# Design review: a minibinder against Pisolithus glutathione peroxidase

The binder covers a mostly helical patch of glutathione peroxidase from Pisolithus, where tyrosine rings, a proline and an alanine offer a nonpolar surface bordered by charged and polar side chains.

Target sequence: MSSAKDIVENAIANRRVVIFAKSYCPYCRASKQLLKELFPPDDVLIFDLDLMEGGQAIQDYIAVKTGKKTVPQTFINGHHIGGNDDLQEAYKNGTLQRVIEGLPA

Starting binder, 70 residues: SLKQFLDDVAEMARSEEDIIEMFAGYFKKFGEEPTEEDWERMRKLLREKFGYSDEEIEEIFVEAVLRSIQ

Co-folded model of the target and the binder:
């Protein structure tokens, strides 16, 4: 049986883009839209935590890991990008491009 | 408050653009992420008062969110 930690760490380690979201949240939808414009669909793993068993445990683990209790939370190439505001800003200022290329954010 | 904001939208908005700008201003001004219940109250207003479909409501909220961080 996989723990919330195992689920999160395996996803982040093995997928280029991971977003932890809730299906009802427009901030999450804005982040999902941007990620789908930037990455092939096969690169993006989406967790809609409100629609899955163990979603709260996953969100709790992410809060311990990142200090952020909110959704969305996006990871790219293993780096924590943050919530929707963080993702949109990183895209606008070129930081996201550097993370995609493997440079520090 | 959310209730007063929604009353203002019901009274003053005349178009989809009005609604988007009012919600964007609300999101920018207060800075707190609405709860699931808050989102449902907002959706209920747009559905029942203005007749939008769920798809239209989603598009309105995403646009308002994006404008709020400009």

At the start, binder helix 3 meets target Y24, P26 and Y27, while helix 4 runs across target P26, Y27, R29 and A30 to D85 and Q88. All structures and binding effects here come from computation, not from measurement. Mutations are always in the binder, and each mutant is compared with the parent sequence, the best design up to that point.

## E33I and I69K

Loop residue E33 rests against target Y27, and I69 in helix 4 against target D85 and Q88. Predicted affinity after these mutations is greatly reduced, and the parent sequence stays. No reliable binding arrangement emerges. Lysine might seem a partner for D85, but this site may prefer nonpolar packing, or E33I may be responsible.

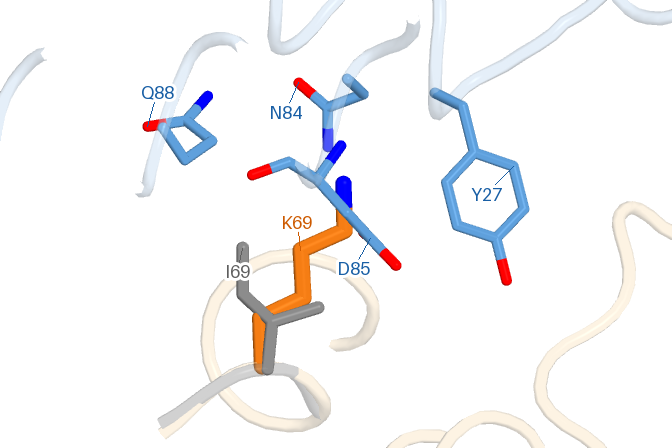
I69K laid onto the parent's pose near target Y27, N84, D85 and Q88, with the old side chain gray, the new one orange and target residues blue. Throughout, dashed lines are the polar contacts of just the one model drawn; the text counts only contacts that most of the models share.

## F30Y and E36K

F30 in helix 2 has no lasting contact with the target, while E36 in helix 3 lies against target Y24. The mutant is predicted to be strongly affinity-enhancing and becomes the parent sequence. Y30 stays off the interface, and K36 still meets Y24. Lysine's long chain and positive charge may suit the aromatic ring, though neither mutation is tested alone.

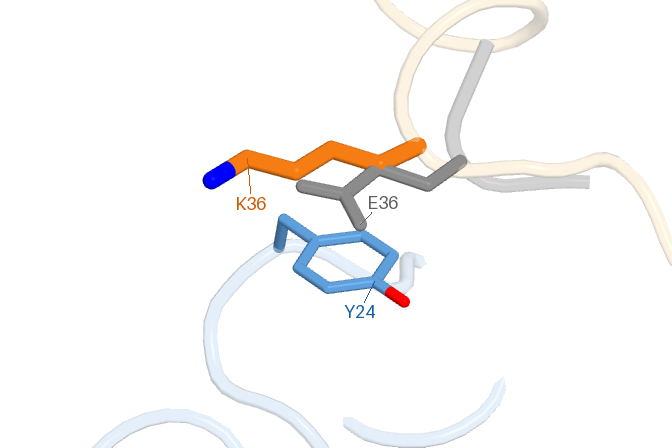
E36K beside target Y24.

## K36M and R43S

K36 leans on target Y24, and R43, also in helix 3, hydrogen-bonds to that tyrosine's backbone. The computed consequence for complex formation is a large loss, and both mutations are dropped. The binder cannot be placed with confidence. Serine is probably too short to make arginine's hydrogen bond, and K36M may add to the cost.

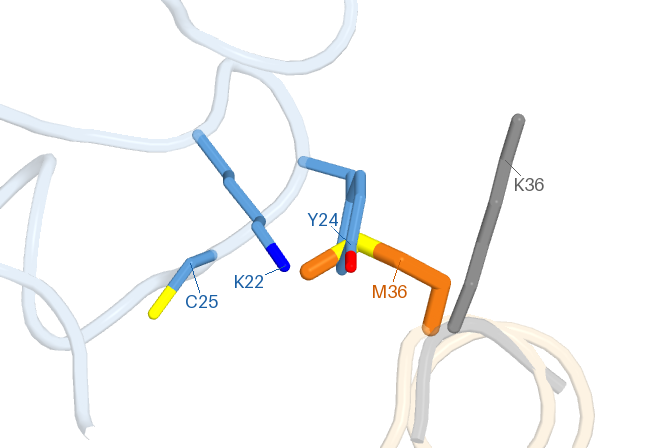
K36M laid onto the parent's pose near target K22, Y24 and C25.

## E58D and V65M

In helix 4, E58 touches target R29, and V65 covers target P26 and Y27. Modelled affinity is reduced, so the parent sequence stands. D58 meets P26 and forms a salt bridge with R29, while M65 keeps only Y27.

The binder also shifts. Its E33 gains a salt bridge to target K22 and L66 reaches target D85, but V62 leaves target R29 and A30, and R43 loses its hydrogen bond and approaches the like-charged R29. The new salt bridges apparently do not repay this displacement.

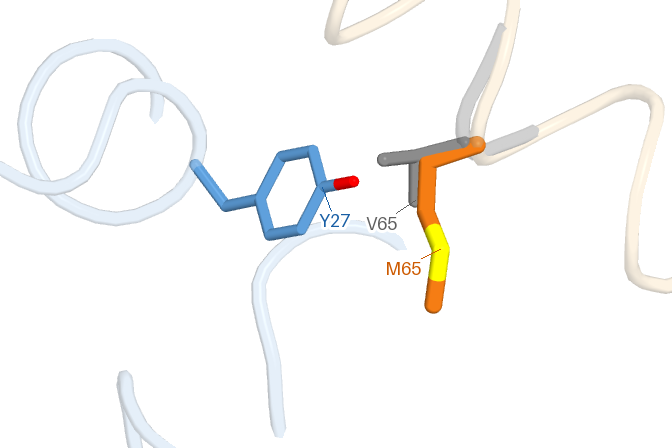
V65M beside target Y27, with the parent binder laid onto the new pose.

## E33R and K36M

In this parent sequence E33 contacts target T70, and K36 target Y24. The prediction classes the mutant as affinity-reducing, and it is set aside. R33 keeps T70, adds target Y27 and hydrogen-bonds to the backbone of target V71, while M36 stays on Y24. These contacts do not explain the decline; losing lysine's charge is one possibility.

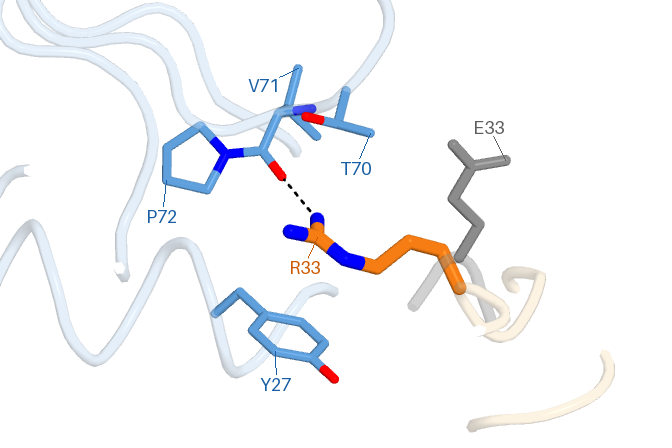
E33R among target Y27, T70, V71 and P72.

## E58Y and Q70M

E58 lies along target R29, and the terminal Q70 only grazes target K92. For complex formation, the prediction is a heavy loss, and neither mutation is kept. No dependable pose results. Replacing an acid with a bulky ring beside arginine seems the likelier cause, since Q70 is peripheral.

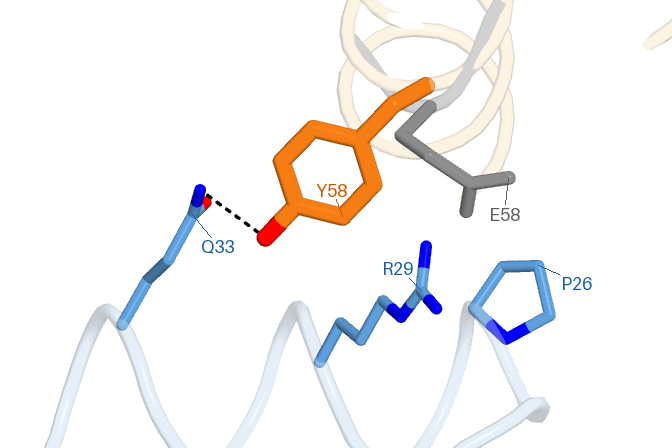
E58Y near target P26, R29 and Q33.

## F61L and I69L

F61 in helix 4 sits on target P26, and I69 on target D85 and Q88. Expected affinity is improved, and both mutations enter the parent sequence. The leucines keep the same partners, so contacts alone do not explain the gain. Either may simply fit its site better while remaining nonpolar.

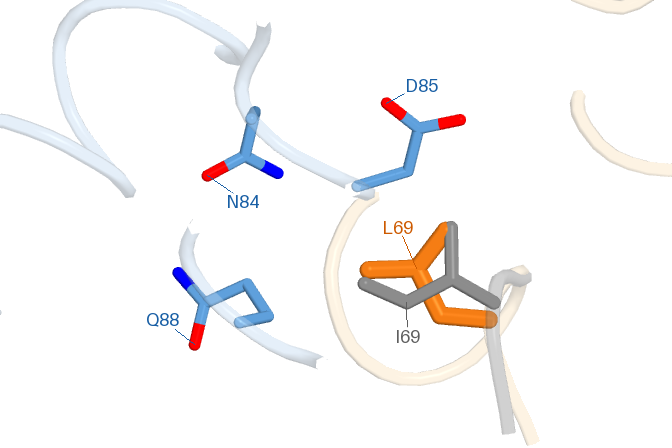
I69L beside target N84, D85 and Q88.

## K36H and L66I

K36 meets target Y24, while L66 in helix 4 spans target A30 and Q88. This mutant is computed to be strongly affinity-reducing and is discarded. H36 remains on Y24, but I66 holds only A30. Isoleucine's branching next to the backbone may cost it the reach to Q88, and the mostly neutral histidine may also contribute.

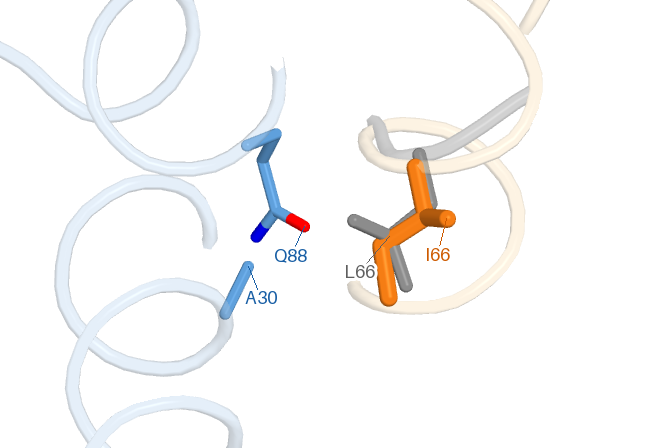
L66I with target A30 and Q88.

## V62W and V65I

V62 nestles against target R29 and A30, and V65 against target P26 and Y27. The modelled effect on complex formation is a large loss, so both valines stay. The mutant has no trustworthy pose. Both replacements add bulk, and tryptophan especially may hold helix 4 away from the target.

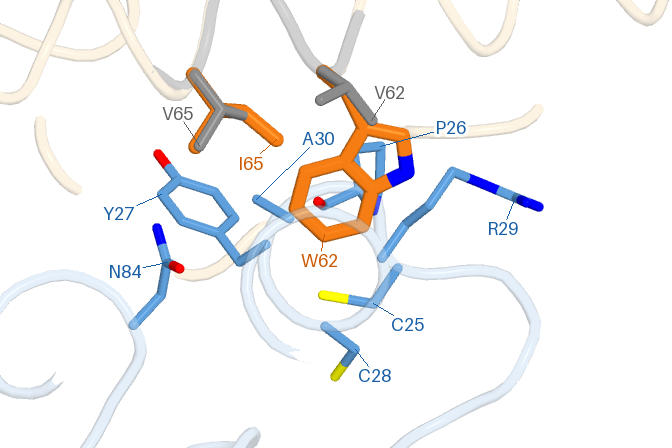
V62W and V65I laid onto the parent's pose near target P26, Y27, R29 and A30.

## K36L and L66H

K36 borders target Y24, and L66 bridges target A30 and Q88. Predicted affinity falls sharply, leaving the parent sequence unchanged. The binder's placement becomes uncertain. A polar ring may suit A30's methyl group poorly, and K36L removes the charge beside Y24.

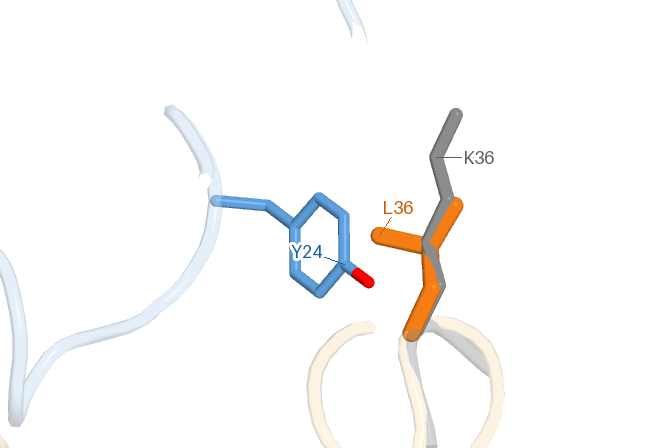
K36L laid onto the parent's pose beside target Y24.

## E32R and K36H

Loop residue E32 makes no consistent target contact, and K36 adjoins target Y24. The mutant is classed as affinity-reducing in the prediction and is not retained. R32 finds no steady partner either, and H36 still meets Y24. This suggests that histidine serves Y24 less well than lysine, although the loop's charge reversal could act indirectly.

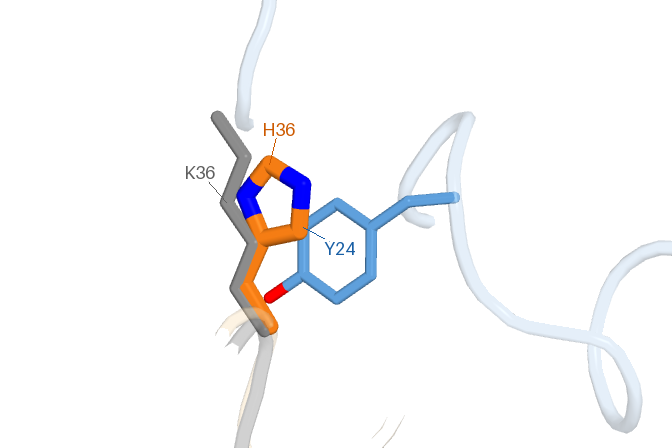
K36H beside target Y24.

## Q4R and F27L

Q4 in helix 1 lies outside the interface, and binder F27 in helix 2 just brushes target Y27. The computed consequence for complex formation is a gain, and both mutations are carried forward. R4 stays clear of the target and L27's contact remains marginal. The interface offers no explanation, though internal packing or overall charge might matter.

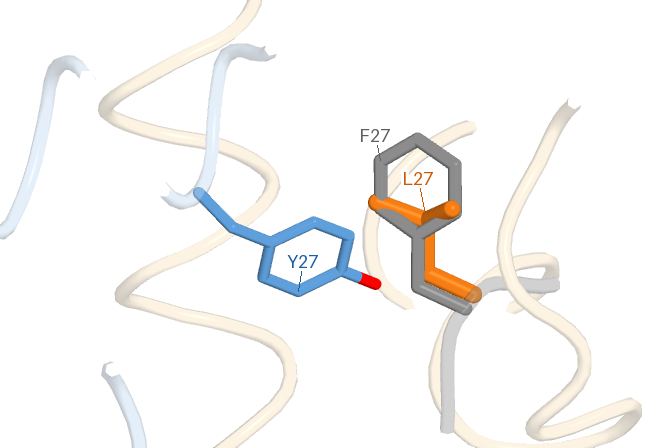
F27L near target Y27.

## L61H and L66R

L61 covers target P26, and L66 rests on target A30 and Q88. Affinity is expected to be much reduced, and both leucines remain. No convincing complex is found, plausibly because polar or charged groups must shed water to lie against proline and alanine, with little in return.

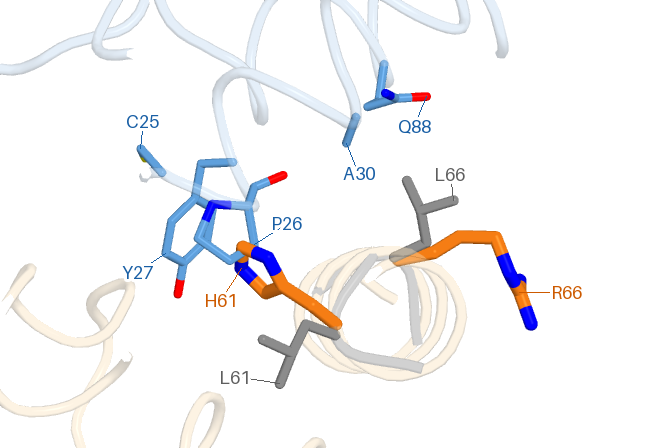
L61H and L66R laid onto the parent's pose near target P26, Y27, A30 and Q88.

## K36I and V62Y

K36 touches target Y24, and V62 abuts target R29 and A30. The mutant is modelled as strongly affinity-reducing and is dropped. Its position on the target is unresolved. Tyrosine, like tryptophan, may be too large at position 62, but the loss of lysine confounds that reading.

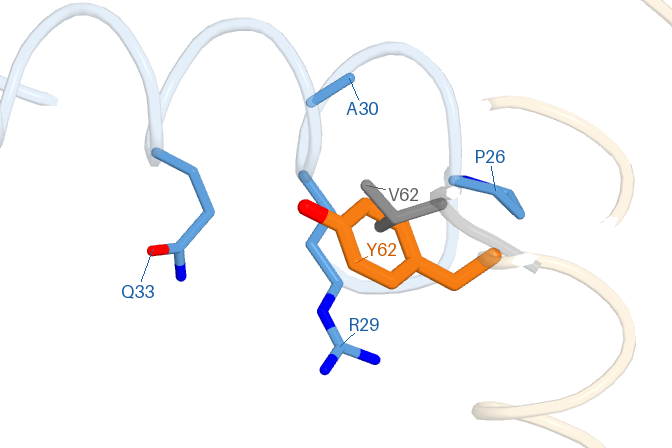
V62Y near target P26, R29, A30 and Q33.

## W39F and V65I

W39 in helix 3 stretches across target Y24, P26 and Y27, and V65 shares P26 and Y27. Complex formation suffers a large predicted loss, so the parent sequence stands. F39 no longer reaches Y24, while I65 keeps valine's partners. Binder P34 gains target Y27, but L66 loses target A30. The smaller ring probably covers too little, and isoleucine may nudge helix 4 outward.

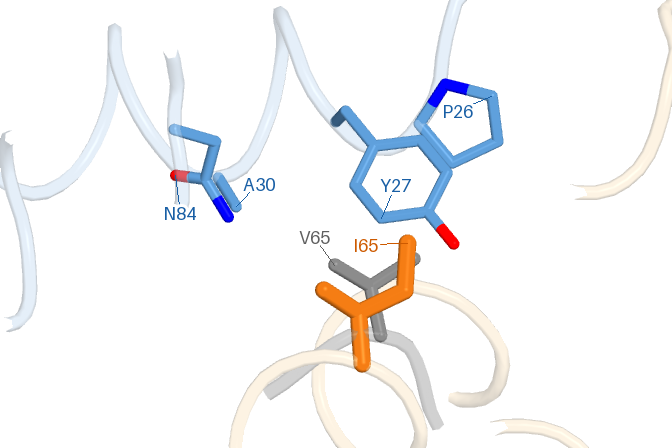
V65I among target P26, Y27, A30 and N84.

## P34V and W39L

Loop residue P34 skims target Y27, and W39 covers target Y24, P26 and Y27. Computed affinity is greatly reduced, and neither mutation is adopted. V34 has no stable target contact, and L39 retains only P26. Leucine probably cannot replace the broad indole against the tyrosines, and removing proline may loosen the loop.

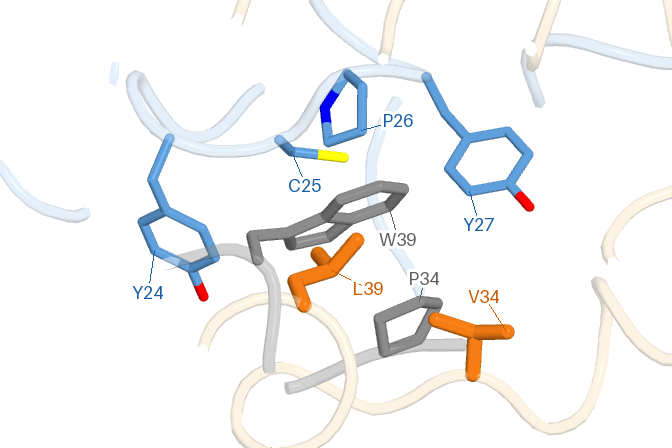
W39L and P34V near target Y24, C25, P26 and Y27.

## L61F and V62Q

L61 contacts target P26, and V62 target R29 and A30. The mutant is predicted to be strongly affinity-reducing and is rejected. It yields no reliable pose. Because earlier parent sequences dock with F61, suspicion falls mainly on glutamine, which is longer and more polar than valine.

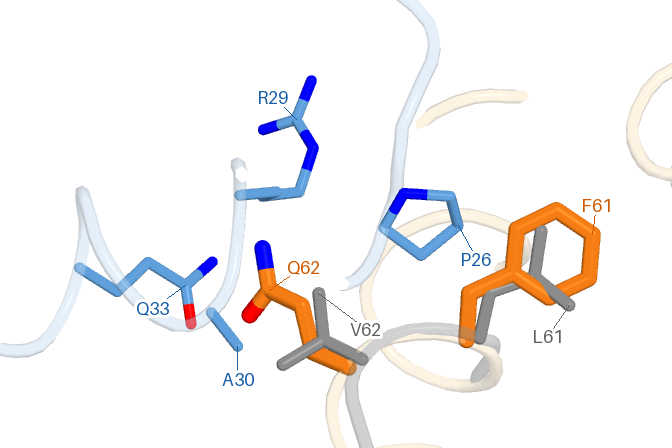
V62Q and L61F laid onto the parent's pose near target P26, R29, A30 and Q33.

## The final design and what the target favors

The best design is the Q4R and F27L mutant, which also carries F30Y, E36K, F61L and I69L. It is predicted to bind far better than the start, with a confidently modelled interface.

Final sequence: SLKRFLDDVAEMARSEEDIIEMFAGYLKKYGEEPTKEDWERMRKLLREKFGYSDEEIEEILVEAVLRSLQ

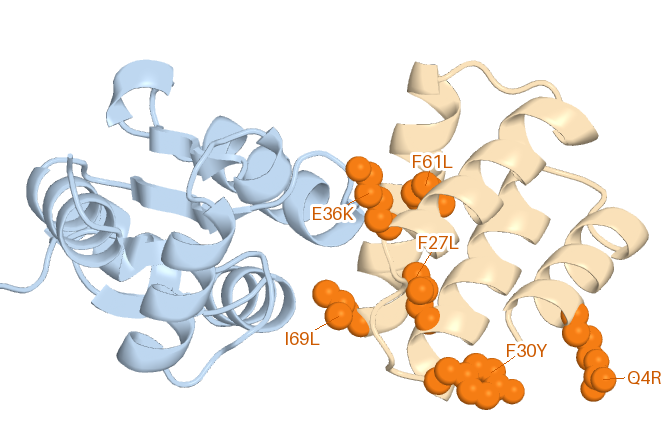
The final complex, with the target pale blue, the binder pale orange and side chains that differ from the start as orange spheres.

Mutations come in pairs, so preferences at single positions are inferences. On helix 3, the predictions favor a broad aromatic, W39, over target Y24, P26 and Y27. Long, positive side chains flank it: K36 against target Y24, and R43 reaching that residue's backbone.

On helix 4, they favor compact aliphatic side chains: leucine at 61 on target P26, valine at 62 on R29 and A30, valine at 65 on P26 and Y27, leucine at 66 on A30 and Q88, and leucine at 69 on D85 and Q88. Glutamate remains the preferred residue at 58, beside target R29.

The predictions argue against shrinking 39 or 43, enlarging 62 or 65, replacing K36, or putting polar groups at 61, 62, 66 or 69. They also give no support to adding hydrogen bonds or salt bridges at the expense of the existing fit.